# Reading the surface of L-ectoine synthase through a minibinder

The patch of L-ectoine synthase covered by this 65-residue minibinder consisted of an exposed strand edge, a neighbouring face of leucines and charged side chains, and several flanking loops. All structures and binding outcomes here were computed predictions, and none came from an assay.

Target sequence: MLVRTLDALRGTEHEVDWGNGISRRLLVARDGWGFTVTETEVLADTRSLLRYDNHWEACLCVGGAGTVESAAGRFEVRPGTLYAPARGEEHLLSSAHGLRLICVFNPALNGSEQHRLSAGRASSY

Starting binder: SEVDELVKEMFGTSFDDPPEKAKELAKENGGTFIKSDEARMLNFPSEKTFVKFLKEVREKLKEQQ

Co-folded model of the target and the binder:
Amino acid sequence: MLVRTLDALRGTEHEVDWGNGISRRLLVARDGWGFTVTETEVLADTRSLLRYDNHWEACLCVGGAGTVESAAGRFEVRPGTLYAPARGEEHLLSSAHGLRLICVFNPALNGSEQHRLSAGRASSY
Amino acid sequence: SEVDELVKEMFGTSFDDPPEKAKELAKENGGTFIKSDEARMLNFPSEKTFVKFLKEVREKLKEQQ
């Protein structure tokens, strides 16, 4: 039985700054469950254009408000809203007053990828 | 609105290979581009910076036409 708490993740490699917020990764690929679960914080007033080519993602909003937009349309995101981009589906995530999301990725994320937004350089790969 | 139309135009653009000018304009407006094995992200810290970026990209594309 694996048990983790969000508090235990603070200050560890499982708490990752993704640029417009923090992703707290409760399950990652090396844990062996095959999918990832995160609590993802999105900072207020941010706009993020996102795409996951190798993962299905499902995000349940549990706090805050915003919108998600893709070629399919624009949808409000409120507590209780689930949105799920397909693999490779570009989407614009717009946060009004912040968002708190519970996200599932299939297959799992590696969880140890270390990018920081710095000096205008995209990830070194 | 104009912003809504700009966003729709953006979704018609390849995210894999943005023009180098678009990457420069994103950086000038506080935007950050991340490309990794797991994700592709273009992050703006505010609506204001994002809208300014979209308008500048549209203007640069008009100059290239």
């Amino acid at each position: 039985m694996l048990v983790r708490t969000l508090d235990a993740l603070r200050g560890t490699e499982h708490e990752v700054d993704w640029g417009n917020g923090i992703s707290r990764r409760l399950l990652v690929a090396r844990d062996g469950w095959g999918f990832t679960v995160t609590e993802t914080e999105v900072l207020a007033d941010t706009r993020s254009l996102l795409r996951y080519d190798n993962h299905w993602e499902a995000c349940l909003c549990v706090g805050g408000a915003g919108t998600v937009e893709s070629a399919a349309g624009r949808f409000e995101v409120r507590p209780g809203t689930l949105y799920a981009p397909a693999r490779g589906e570009e989407h614009l995530l717009s946060s009004a007053h912040g968002l708190r999301l519970i996200c599932v990725f299939n297959p799992a994320l590696n969880g140890s990828e270390q990018h920081r937004l710095s000096a205008g350089r995209a990830s070194s790969y | 609105s104009e912003v809504d139309e700009l966003v729709k135009e953006m979704f018609g653009t390849s995210f894999d290979d943005p023009p180098e000018k678009a990457k420069e304009l994103a950086k000038e407006n506080g935007g950050t581009f991340i490309k990794s094995d797991e994700a592709r992200m273009l992050n703006f810290p505010s609506e204001k910076t994002f809208v300014k970026f979209l308008k500048e990209v549209r203007e640069k594309l008009k100059e290239q036409q």

The binder's second strand paired with the target's edge through backbone hydrogen bonds to Arg47, Leu49 and Arg51. Its first helix lay across target Leu49 and Leu92, and the loop between its strands reached target Leu109 and Asn110. A script chose the substitutions, and each mutant was built from and compared with the incumbent, the best design so far.

## 1. Lys35Glu

Lys35Glu, in the binder's first strand, improved predicted binding. Lysine had grazed target Ser123 and Tyr125, and glutamate grazed only Ser123, so direct contacts did not explain why the charge reversal helped. Elsewhere, binder Phe11 gained target Ala71, while binder Phe15 and Thr32 lost packing. This mutant became the incumbent.

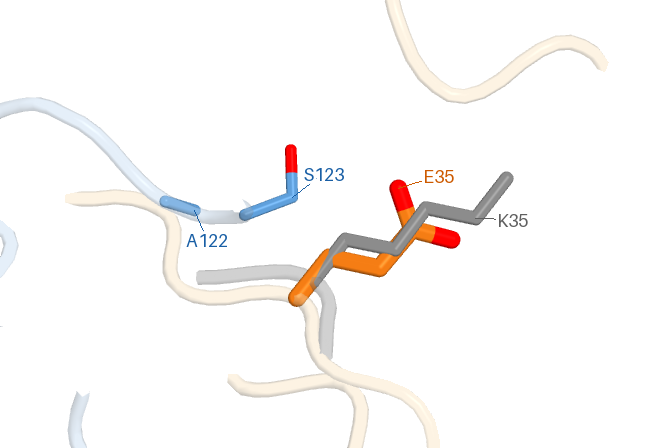
Lys35Glu beside target Ala122 and Ser123, with the old side chain gray, the new one orange and target residues blue. The close-ups each come from a single predicted structure, whose polar contacts are dashed; the text counts only contacts that most of the models share.

## 2. Glu47Tyr

Predicted binding was essentially unchanged by Glu47Tyr in the third helix, so the incumbent stayed. Tyrosine gave up a salt bridge to target Arg47 but still lay against it and kept the backbone hydrogen bond to target Asp45. Removing a negative charge near Asp45 may have offset the loss.

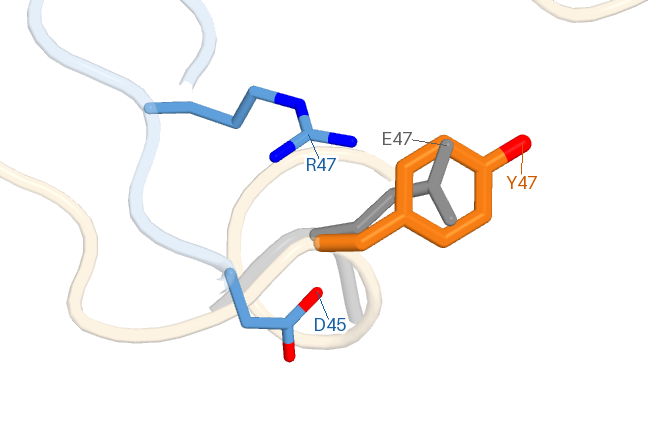
Glu47Tyr with target Asp45 and Arg47.

## 3. Thr13Asp

Thr13Asp, in the loop after the first helix, reduced predicted binding. Neither residue made lasting contact with the target, but the binder shifted: its Asp4 lost a salt bridge to target Arg74, and its Val7 left target Glu69 and Leu92. The cost was probably indirect, arising from how the helix sat.

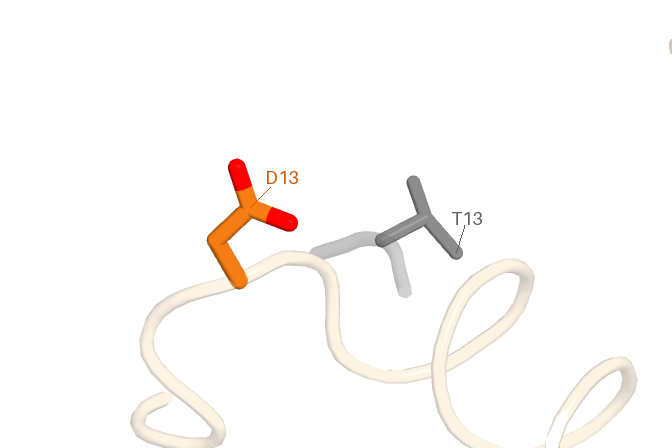
Thr13Asp, with the old binder overlaid on the new pose and no target residue close enough to draw.

## 4. Ala39Leu

With Ala39Leu in the second strand, predicted binding was reduced. Both side chains rested against target Tyr52. Hydrogen bonds appeared elsewhere, while binder Phe44 lost its packing against target Arg47. These mixed changes gave no clear explanation, though leucine may have been too bulky.

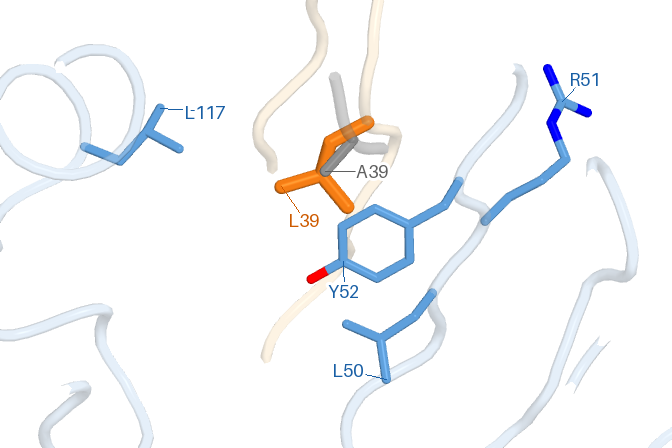
Ala39Leu among target Leu50, Arg51, Tyr52 and Leu117.

## 5. Leu42Trp

The second-strand substitution Leu42Trp reduced predicted binding. Tryptophan preserved both the backbone pairing and the packing with target Leu49. However, binder Val7 lost target Glu69, and binder Phe11 lost target Ala71 and Leu92, suggesting that the large ring disturbed the first helix's fit.

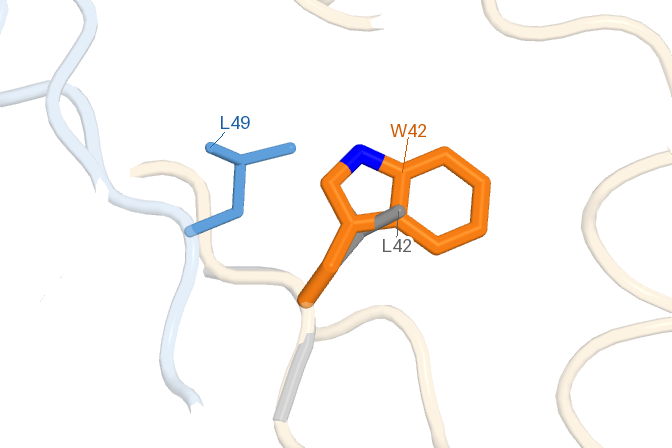
Leu42Trp beside target Leu49.

## 6. Phe44Asp

Phe44Asp, in the second strand, greatly reduced predicted binding. Phenylalanine had lain against target Arg47 while its backbone bonded to that residue and target Asn20. The mutant could not be placed reliably on the target. Although aspartate can pair with arginine, it apparently could not stand in for a large nonpolar ring.

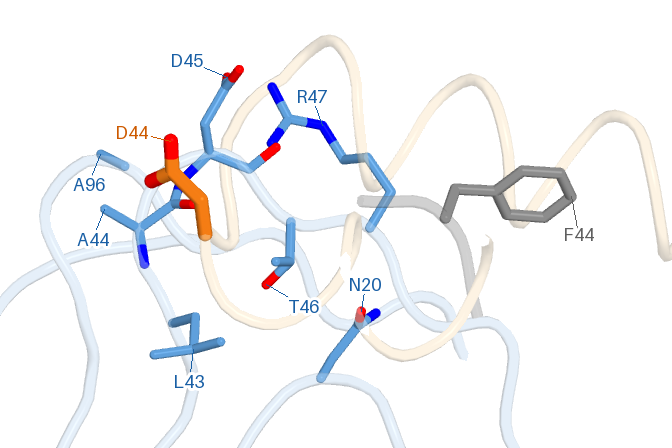
Phe44Asp overlaid on the earlier design's pose, near target Asn20, Asp45, Thr46 and Arg47.

## 7. Arg40Lys

Predicted binding was reduced by Arg40Lys in the second strand. Lysine kept the backbone pairing with target Arg51, and the nearby like charge, but lost the packing against it. Arginines can stack their flat ends despite their charges, so lysine may have retained the repulsion without the compensation.

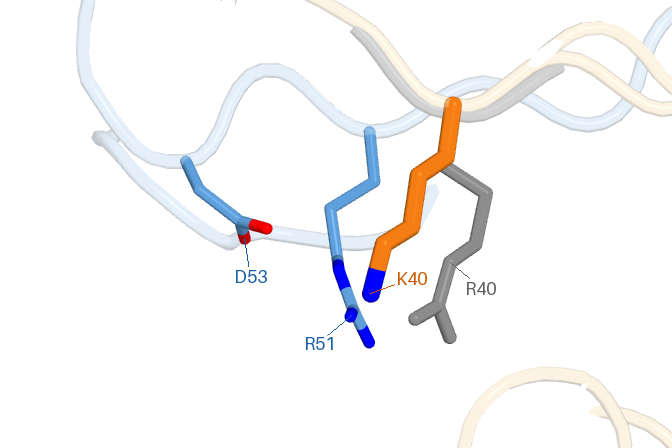
Arg40Lys with target Arg51 and Asp53.

## 8. Phe44Lys

Phe44Lys sharply reduced predicted binding. As with aspartate, no trustworthy bound arrangement emerged, leaving no new contacts to read. Since both charges fared badly, the likelier cause was losing the ring, which may have supported the binder's own fold as well as meeting target Arg47.

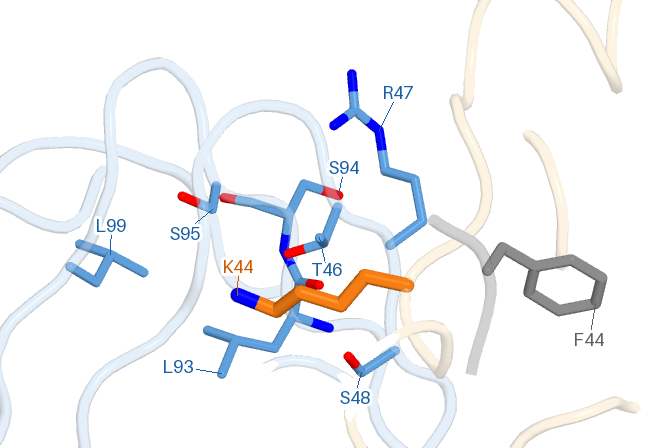
Phe44Lys overlaid on the earlier design's pose, near target Thr46, Arg47, Ser48 and Leu93.

## 9. Met41Ile

Met41Ile, in the second strand, left predicted binding about the same and was not kept. Methionine had touched target Trp18, Leu50 and His115, whereas isoleucine reached only Leu50. Either the outer contacts mattered little, or gains elsewhere, such as binder Ile34 meeting target Trp18, made up for them.

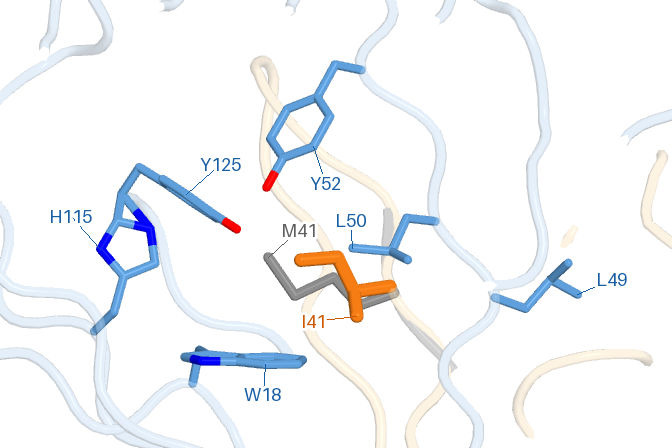
Met41Ile among target Trp18, Leu50, Tyr52 and His115.

## 10. Val7Leu

In the first helix, Val7Leu reduced predicted binding. Leucine held on to target Leu92 but lost target Glu69, and binder Met10 came away from target Leu49. The longer side chain may have kept the helix from settling as closely.

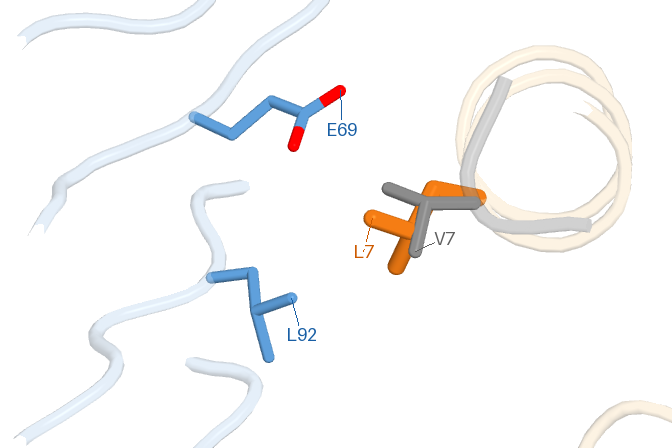
Val7Leu with target Glu69 and Leu92.

## 11. Asp4Trp

Predicted binding was greatly reduced by Asp4Trp in the first helix. The salt bridge to target Arg74 vanished and the binder shifted. Tryptophan lay on target Leu49, Glu69, Ser70, Glu90 and His91, the patch that binder Phe11 covered in the incumbent, while binder Val7 and Met10 lost their former partners. The new ring seemed to pull the helix out of register.

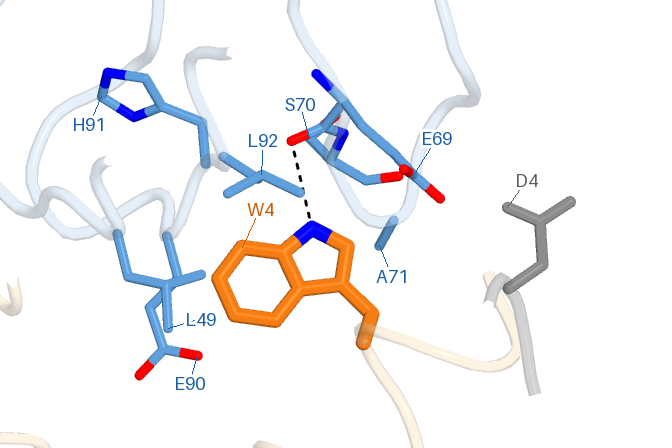
Asp4Trp, with the old binder overlaid on the new pose, near target Leu49, Glu69, Glu90 and His91.

## 12. Glu38Asp

Glu38Asp, in the loop between the binder's strands, improved predicted binding. Aspartate still nestled against target Leu109 and Asn110 and bonded to the Asn110 backbone. It traded a hydrogen bond to the Asn110 side chain for bonds to target His55 and the Gly111 backbone. The shorter side chain probably positioned the same charge better among these donors. This mutant, which also carried Lys35Glu, became the incumbent.

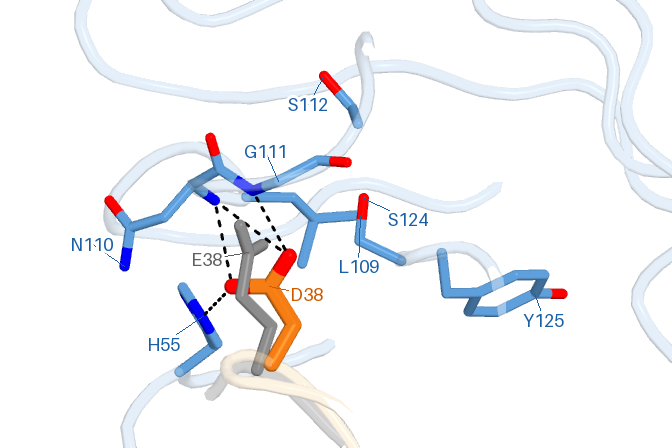
Glu38Asp among target His55, Leu109, Asn110 and Gly111.

## 13. Asn43Val

With Asn43Val in the second strand, predicted binding was reduced. Valine kept contact with target Trp18 and Asn20 and added Gly19 and Ser48, but it could not reproduce asparagine's hydrogen bond to the Trp18 backbone. That bond may have been worth more than the extra packing.

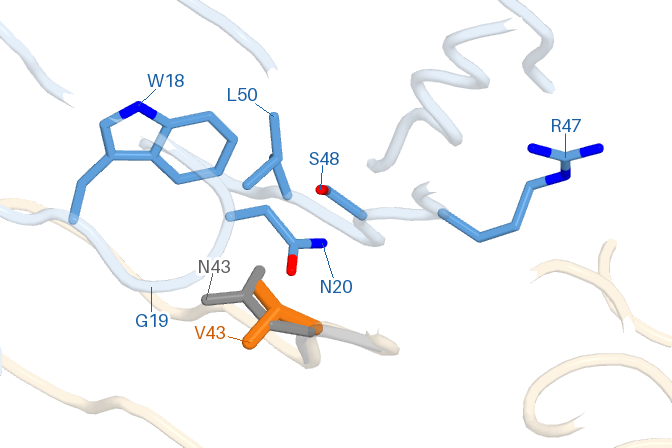
Asn43Val beside target Trp18, Gly19, Asn20 and Ser48.

## 14. Met41Gln

Met41Gln left predicted binding effectively unchanged, and the incumbent stood. Methionine by now touched only target Leu50. Glutamine kept that contact and bonded to the backbone of target Trp18, while binder Asn43 lost its packing on Trp18. Together with isoleucine, this suggested a fairly tolerant position.

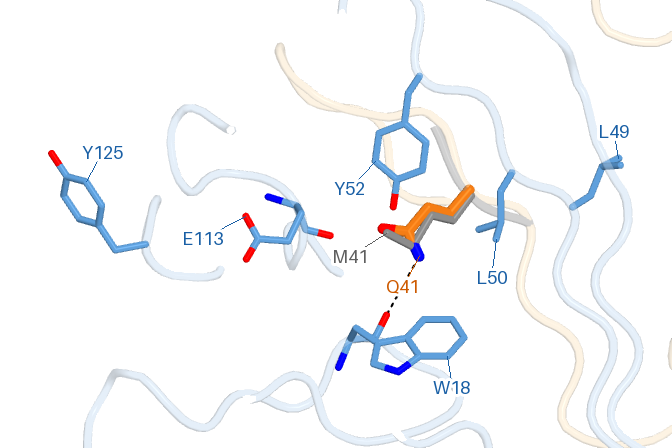
Met41Gln among target Trp18, Leu49, Leu50 and Tyr52.

## 15. Ser46Arg

Ser46Arg, in the loop before the third helix, strongly reduced predicted binding. Serine had only brushed target Asp45, Thr46 and Arg47, and arginine brushed Asp45 alone. Nearby, binder Glu47 lost its backbone bond to target Asp45, and binder Phe44 lost its packing against target Arg47. A long, positive side chain may have unsettled this turn.

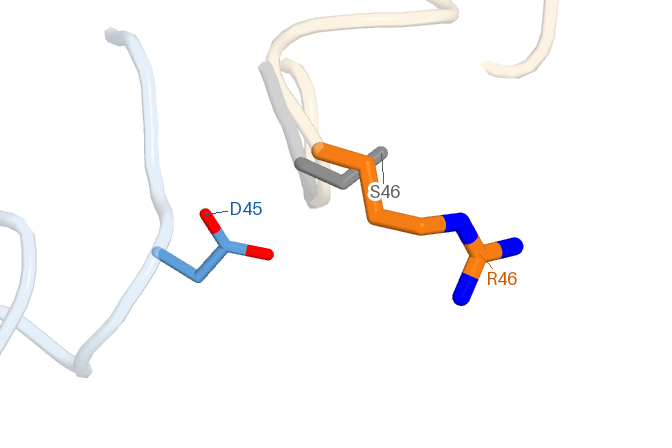
Ser46Arg beside target Asp45.

## 16. Phe15Met

Predicted binding was reduced by Phe15Met, in the loop after the first helix. Phenylalanine had leaned on target Leu49, whereas methionine met target Glu90 instead. Exchanging a nonpolar partner for a charged one plausibly made a poorer fit.

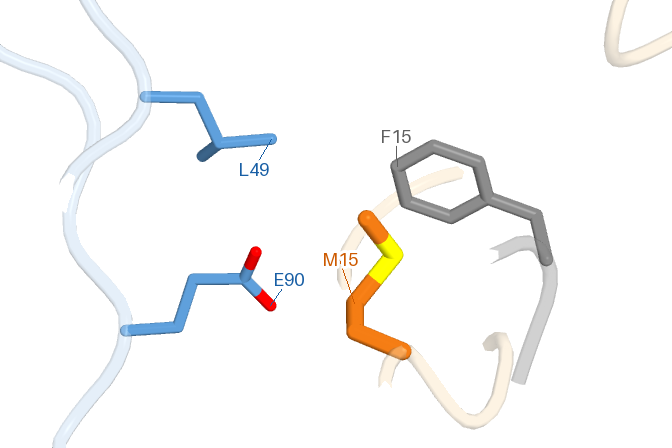
Phe15Met, with the old binder overlaid on the new pose, near target Leu49 and Glu90.

## The final design and what the target favors

The best design was mutant 12, carrying Lys35Glu and Glu38Asp. Its predicted binding was greatly improved over the start, and its interface was modelled with confidence.

Final binder: SEVDELVKEMFGTSFDDPPEKAKELAKENGGTFIESDDARMLNFPSEKTFVKFLKEVREKLKEQQ

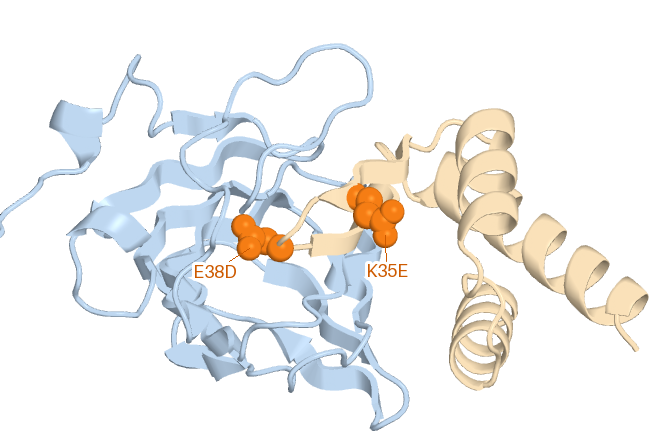
The final complex, with the target pale blue, the binder pale orange and the side chains of binder Glu35 and Asp38 as orange spheres.

The predictions favored a binder strand paired with target Arg47, Leu49 and Arg51. Along it, they preferred small Ala39, Arg40 against target Arg51, moderately sized Leu42, hydrogen-bonding Asn43 and especially aromatic Phe44. Before that strand, they favored glutamate at binder position 35, for unclear reasons, and a short acid at 38 to meet target His55 and the backbone of Asn110 and Gly111.

On the neighbouring face, the preferred arrangement had binder Asp4 paired with target Arg74, compact Val7 on target Leu92, and aromatic Phe15 on target Leu49. Binder Met10, Phe11 and Phe50 also covered these leucines but were never varied. Binder positions 41 and 47 tolerated the substitutions tried.

The predictions argued against a charge at binder position 44, aspartate at 13, arginine at 46, and added bulk at 4, 7, 39 or 42. Above all, they favored side chains that left the strand pairing and the seating of the first helix intact.